Designing a minibinder for a fungal ricin B lectin domain

The site on this ricin B lectin domain-containing protein, from Collybiopsis luxurians FD-317 M1, mixes nonpolar side chains with charges, amides and exposed backbone. A binder must cover the greasy surface without stranding the polar groups. All structures and binding outcomes here are computed, not measured.

Target sequence: MSPPAAGNYYIKNKASGYYVTSDGKDSSSTAVHTTKPNGDLDDKFVFNLRKGDSDQYFISANYSGANVPMCEIIQPGSTVIWTTNGQVFRILDAGPGLYNIRLLGENRFWYDDVASIQPFRTILLNTGRTGDACNWMLQAA

Starting binder, 89 residues: MKEKVVKYKIYLLDPKKNIVPVINGHEFLKDIKDFKKLAEKIAKIHYPDAEIVKAIIGKNEVKLRLKDKKTGKYYLLKAKILTEEELNN

The predicted pose of the binder on its target:
Amino acid sequence: MSPPAAGNYYIKNKASGYYVTSDGKDSSSTAVHTTKPNGDLDDKFVFNLRKGDSDQYFISANYSGANVPMCEIIQPGSTVIWTTNGQVFRILDAGPGLYNIRLLGENRFWYDDVASIQPFRTILLNTGRTGDACNWMLQAA
Amino acid sequence: MKEKVVKYKIYLLDPKKNIVPVINGHEFLKDIKDFKKLAEKIAKIHYPDAEIVKAIIGKNEVKLRLKDKKTGKYYLLKAKILTEEELNN
Repeated sequence: MSPPAAGNYYIKNKASGYYVTSDGKDSSSTAVHTTKPNGDLDDKFVFNLRKGDSDQYFISANYSGANVPMCEIIQPGSTVIWTTNGQVFRILDAGPGLYNIRLLGENRFWYDDVASIQPFRTILLNTGRTGDACNWMLQAA
Repeated sequence: MKEKVVKYKIYLLDPKKNIVPVINGHEFLKDIKDFKKLAEKIAKIHYPDAEIVKAIIGKNEVKLRLKDKKTGKYYLLKAKILTEEELNN
């Protein structure tokens, strides 16, 4: 399956059905969350993929002007955080209509912690890719 | 032409504490001839009021020393082109 084209997407977790959201972001290294939308998907669920070579992307919120933060990893942490600068992720084929989102140069993958009962779930980083919690769907926005 | 990934780090050069890391990130590099220009762009994005007071240009690495005219503080930007091994680790 071809890598996704550069553009704007909703990013949905296969296991949870939750979407990546910019809701609750803060400039002080706030974790990136997933949540269940309340009604229609609005602009806080829209993410831009800026494509490099092959499977390499920057992933950023695409709603307000010049201060839109980018997604970034916490080093050496276990979660994905907002920053004022970006890091490259790899978006890899994980089966029909599914992708894994991996760190560049490290074998850790975004996963939605489906064991959490919270309405906002922190996107965590898991070694290896096990089950649908690490599988993401990209829906053109 | 295959795009490369540049990894960069910016450090505050504190007179009392030597070197404090403050920023890290990546950028895409489409043409190796633009590597110095890319490093300068990164410096401008993060420190728009800084001047470049020294540059060391290597084959796969650029180092820029910056003086922020607004605050008087000095920074070091290190930019490195990642190898295939580093990309596929």

Initially, the binder's second strand sets His26 and Phe28 against target Phe58 and Val88, while its C-terminal end meets target Leu104 and Gly105. Each trial swaps binder residues in the running best, beginning with this design.

1. With phenylalanine in place of Glu86 and glutamate in place of Asn89, predicted binding comes out weaker than for the running best. Phe86 rests on target Gly105, but the terminal residue loses its hydrogen bonds to target Arg102 and Gly105. The added packing apparently does not compensate.

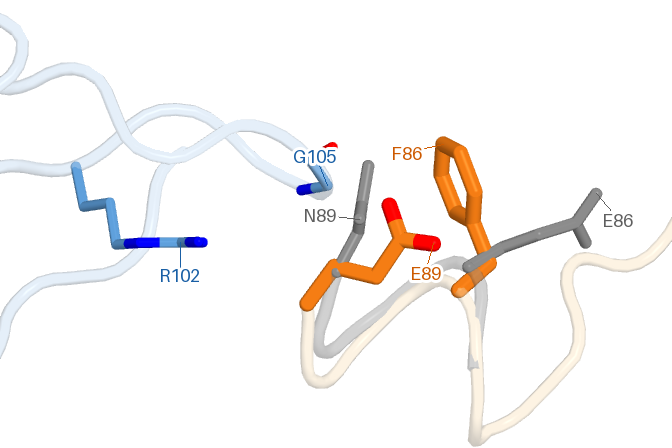
The Phe86 and Glu89 swaps, with old side chains gray, new ones orange, and target Arg102 and Gly105 blue. Each close-up shows one of several predicted models, with close polar atoms joined by dashes; the text goes by what most predictions agree on, which may be fewer bonds.

2. With asparagine in place of Glu86 and threonine in place of Leu87, the complex is predicted to form less readily. Within the second helix, position 86 stays peripheral and Thr87 still meets target Leu104. Binder Glu3 gains a backbone hydrogen bond to target Asp53 but brings like charges together, a possible cost.

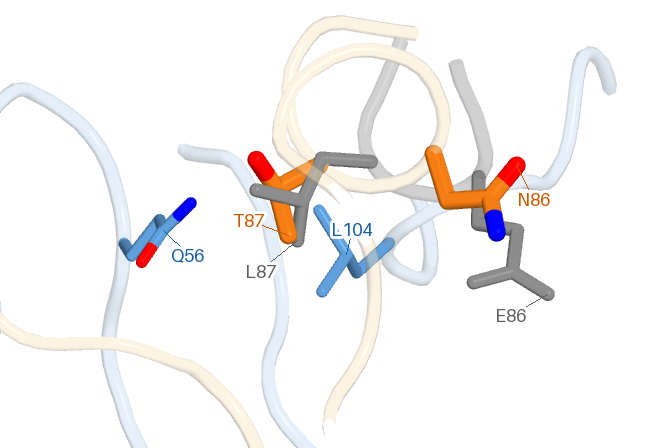
The Asn86 and Thr87 swaps, with target Gln56 and Leu104.

3. With leucine in place of both Glu3 and Asn24, and glutamate in place of Leu87, the modelled binder outperforms the running best. Leu3 lies against target Gly52, removing an acid near target Asp53, and Leu24 covers target Pro76. These nonpolar contacts may outweigh the looser fit of Glu87 against target Leu104. All three swaps carry forward.

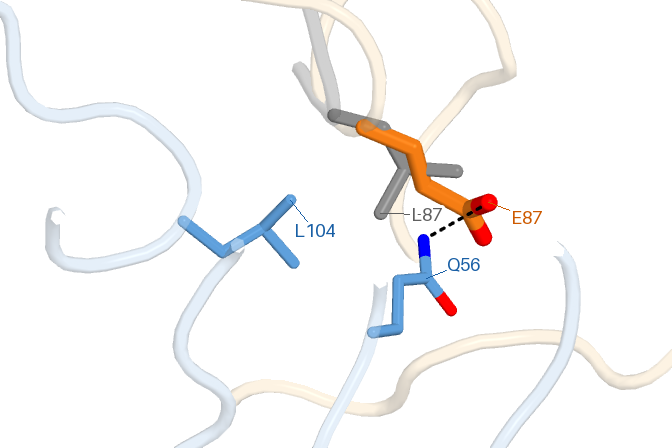
The Glu87 swap, with target Gln56 and Leu104.

4. For the variant with threonine in place of Val5 and leucine in place of Asn88, estimated affinity is far lower than that of the running best. Leu88 keeps the backbone hydrogen bond to target Arg90. In the first strand, Thr5 trades packing against target Leu104 for a hydrogen bond to target Gln56, suggesting that nonpolar contact is worth more here.

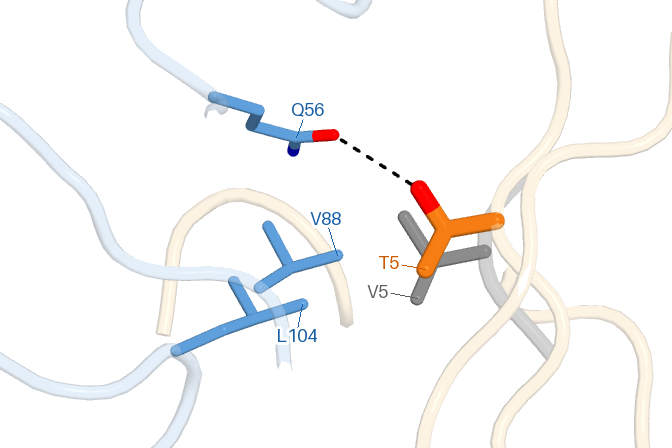
The Thr5 swap, with target Gln56, Val88 and Leu104.

5. With leucine in place of His26, valine in place of Phe28 and glutamine in place of Glu87, computed binding comes out far weaker. No reliable bound arrangement emerges. A likely cause is losing both rings over target Phe58 and Val88, along with histidine's hydrogen bond to that valine's backbone.

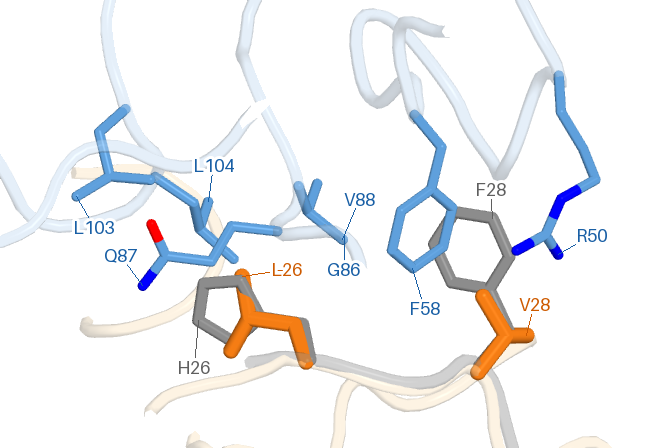
The Leu26 and Val28 swaps overlaid on the earlier pose, with target Phe58, Gln87 and Val88.

6. With arginine in place of Lys2, alanine in place of Val5 and phenylalanine in place of Leu24, the complex is expected to form far less readily, and its geometry is uncertain. Lys2 only grazes the target, so suspicion falls elsewhere: alanine may fall short of target Leu104, or phenylalanine may crowd target Pro76.

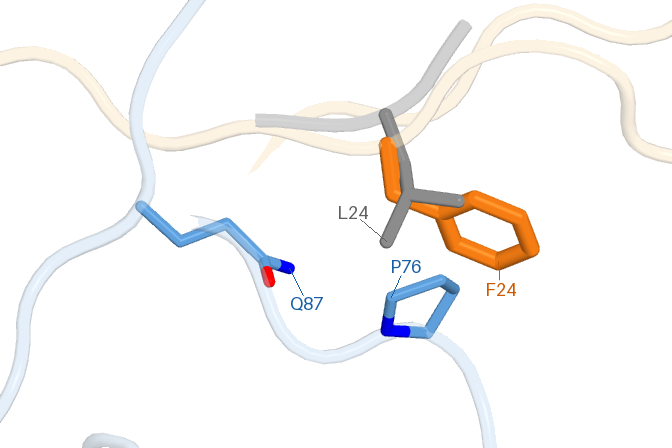
The Phe24 swap, with target Pro76 and Gln87.

7. With asparagine in place of His46 and glutamine in place of Asn89, the binder is predicted to outperform the running best. Asn46, in the first helix, hydrogen-bonds to target Asn85 where histidine only packs, and binder Tyr8 joins it. Satisfying that amide plausibly offsets hydrogen bonds lost at binder positions 24, 88 and 89, as may new packing against target Ile74 and Leu104. Both swaps are kept.

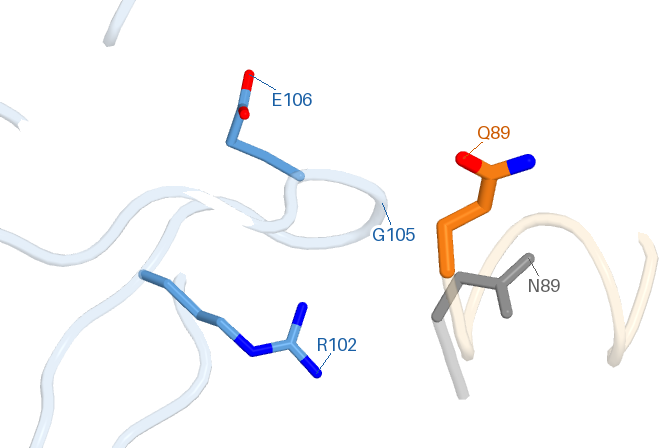
The Gln89 swap, with target Arg102, Gly105 and Glu106.

8. With arginine in place of His26 and valine in place of Glu86, affinity is estimated to be far lower, and the binder cannot be placed reliably. Glu86 hardly meets the target, whereas His26 both packs and hydrogen-bonds at target Val88. A long, flexible cation probably cannot reproduce that compact fit.

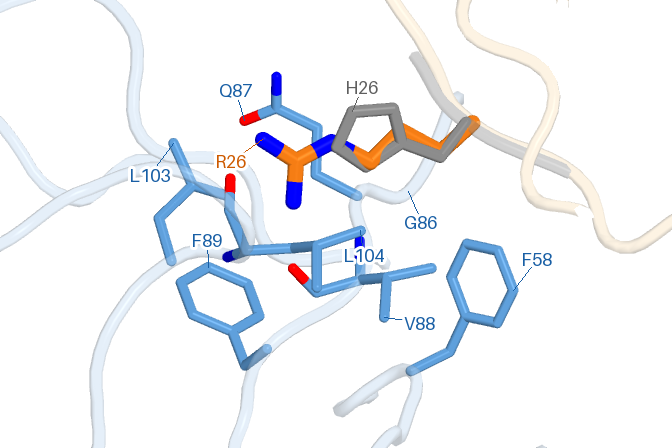
The Arg26 swap overlaid on the earlier pose, with target Phe58, Gln87 and Val88.

9. With alanine in place of Phe28 and glutamine in place of Asn88, predicted binding comes out far weaker, with no dependable structure. Asn88 only brushes target Arg90, but Phe28 spans target Lys51, Gly52, Gln56, Phe58 and Val88. A methyl group would presumably leave much of that surface bare.

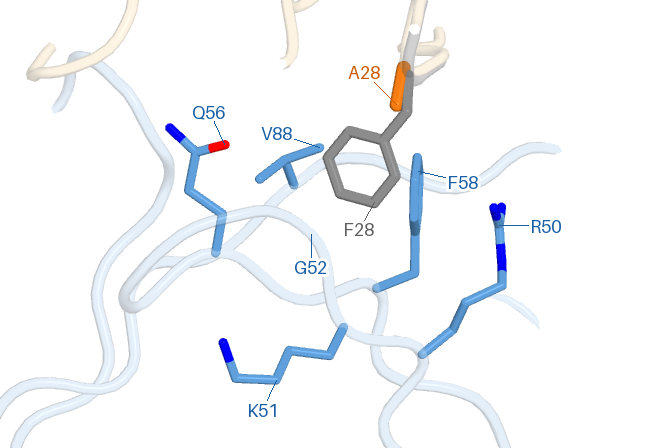
The Ala28 swap overlaid on the earlier pose, with target Gly52, Phe58 and Val88.

10. With lysine in place of Leu3, arginine in place of Gly25 and tyrosine in place of Asn46, the modelled complex forms far less readily. Its contacts are unresolved. Arginine may not fit where glycine skims target Gly86 and Gln87, and the other swaps may disturb contacts with target Asp53 and Asn85.

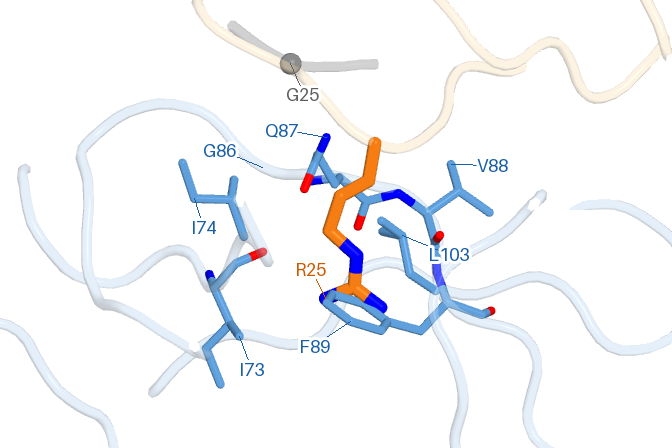
The Arg25 swap overlaid on the earlier pose, with target Gly86, Gln87 and Val88.

11. With aspartate in place of Leu3 and asparagine in place of Phe28, the binder is predicted to underperform the running best by a wide margin, finding no clear placement. Aspartate may repel target Asp53, while a small amide seems a poor substitute for a ring against target Phe58.

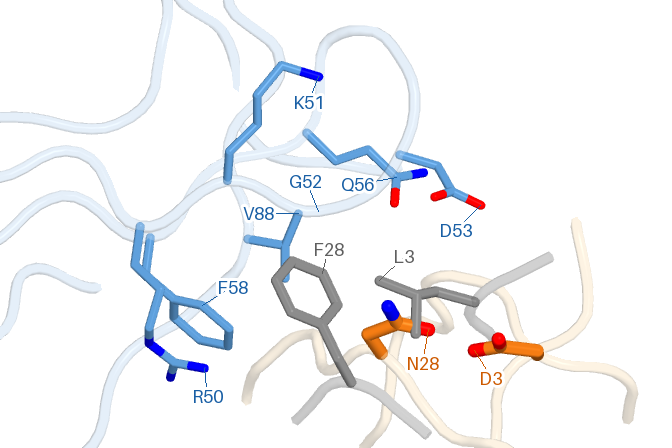
The Asp3 and Asn28 swaps overlaid on the earlier pose, with target Asp53, Phe58 and Val88.

12. With isoleucine in place of Val5, arginine in place of Asn46 and glutamate in place of Gln89, estimated affinity is lower than that of the running best. Ile5 extends to target Gln56 and Val88, and the Glu89 backbone bonds to target Arg90, Arg102 and Gly105. However, binder positions 46 and 8 lose their hydrogen bonds to target Asn85, which may matter more.

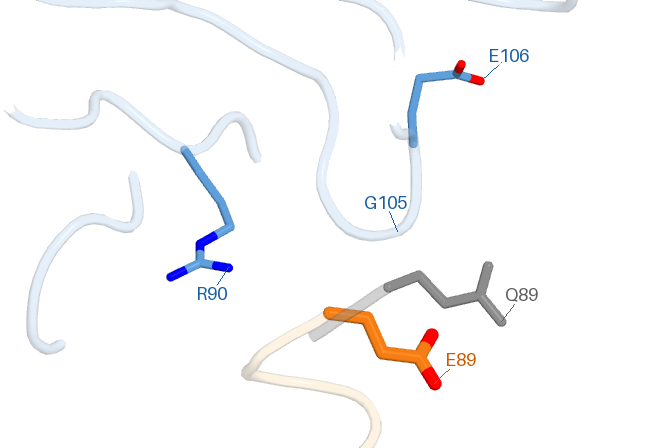
The Glu89 swap, with target Arg90, Gly105 and Glu106.

13. With serine in place of Ile23 and valine in place of Phe28, computed binding comes out far weaker, leaving the interface undefined. Both swaps shrink second-strand side chains, one lying against target Asn85 and the other against target Phe58. Valine is nonpolar but probably lacks the ring's reach.

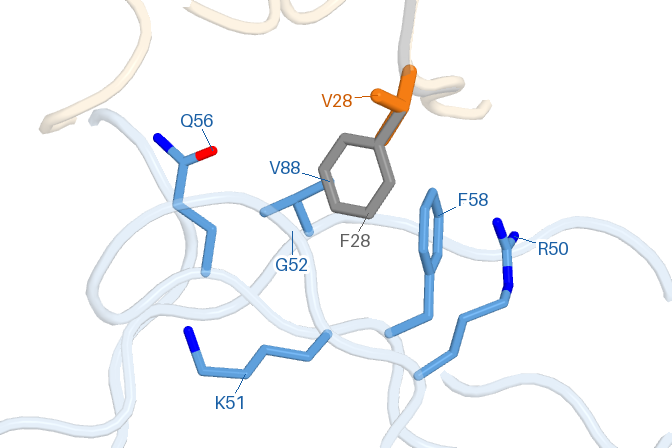
The Val28 swap overlaid on the earlier pose, with target Gly52, Phe58 and Val88.

14. With leucine in place of both Val5 and Glu87, and aspartate in place of Gln89, the complex is predicted to form far less readily. Leu5 adds contact with target Val88, but Leu87 gives up the hydrogen bond to target Gln56 and close contact with target Leu104. Asp89 scarcely reaches target Gly105. This loosened C-terminal end may explain the drop.

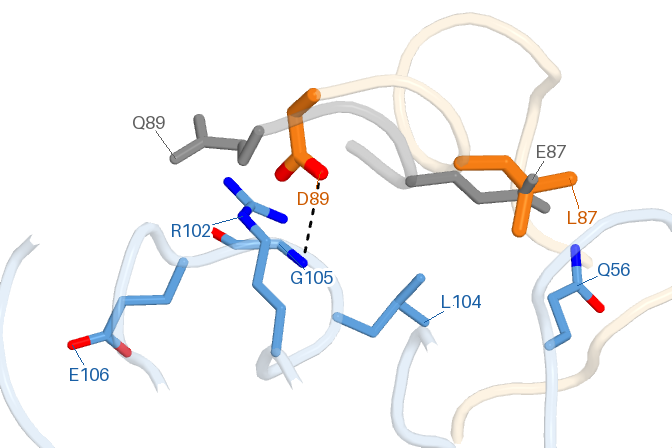
The Leu87 and Asp89 swaps, with target Gln56, Leu104 and Gly105.

15. With arginine in place of Leu3 and tryptophan in place of His26, the modelled binder greatly underperforms the running best and has no trustworthy orientation. Tryptophan may be too bulky for histidine's place beside target Val88, although losing leucine against target Gly52 could contribute.

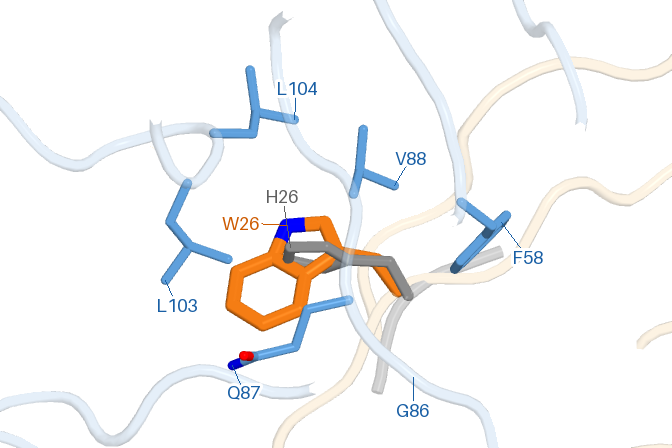
The Trp26 swap, with target Phe58, Gln87 and Val88.

16. With valine in place of Ile23 and phenylalanine in place of Ile45, affinity is estimated to be higher than that of the running best. Val23 retains contact with target Asn85. Phe45, in the first helix, brushes target Thr84 and Asn85, where isoleucine makes no lasting contact. These small changes do not explain the gain. Both swaps are kept.

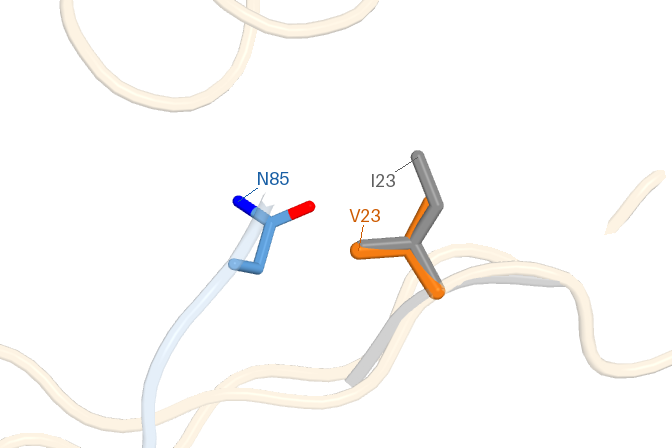
The Val23 swap, with target Asn85.

The overall best design combines the swaps of trials 3, 7 and 16, and is predicted to bind far better than the start.

Final sequence: MKLKVVKYKIYLLDPKKNIVPVVLGHEFLKDIKDFKKLAEKIAKFNYPDAEIVKAIIGKNEVKLRLKDKKTGKYYLLKAKILTEEEENQ

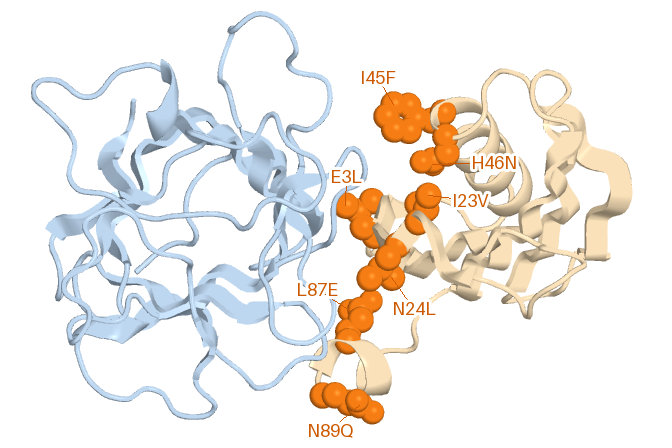
The final complex, with the target pale blue, the binder pale orange, and side chains changed from the start as orange spheres.

No swap is tested alone, so lessons about single positions remain inferences. The predictions favor a binder strand carrying His26 and Phe28 over target Phe58 and Val88: a compact hydrogen-bonding ring beside a broad nonpolar one, with binder Glu27 between them pairing with target Arg50. Around this core they favor aliphatic side chains, with binder Leu3, Val5, Val23 and Leu24 meeting target Gly52, Leu104, Asn85 and Pro76, respectively. They also favor polar partners for the target's amides, binder Tyr8 and Asn46 for target Asn85 and binder Glu87 for target Gln56, and a neutral Gln89 against target Gly105. On the binder, they argue against replacing either central ring, enlarging Gly25, or placing a charge at position 3, a bulky residue at 46 or an acid at 89.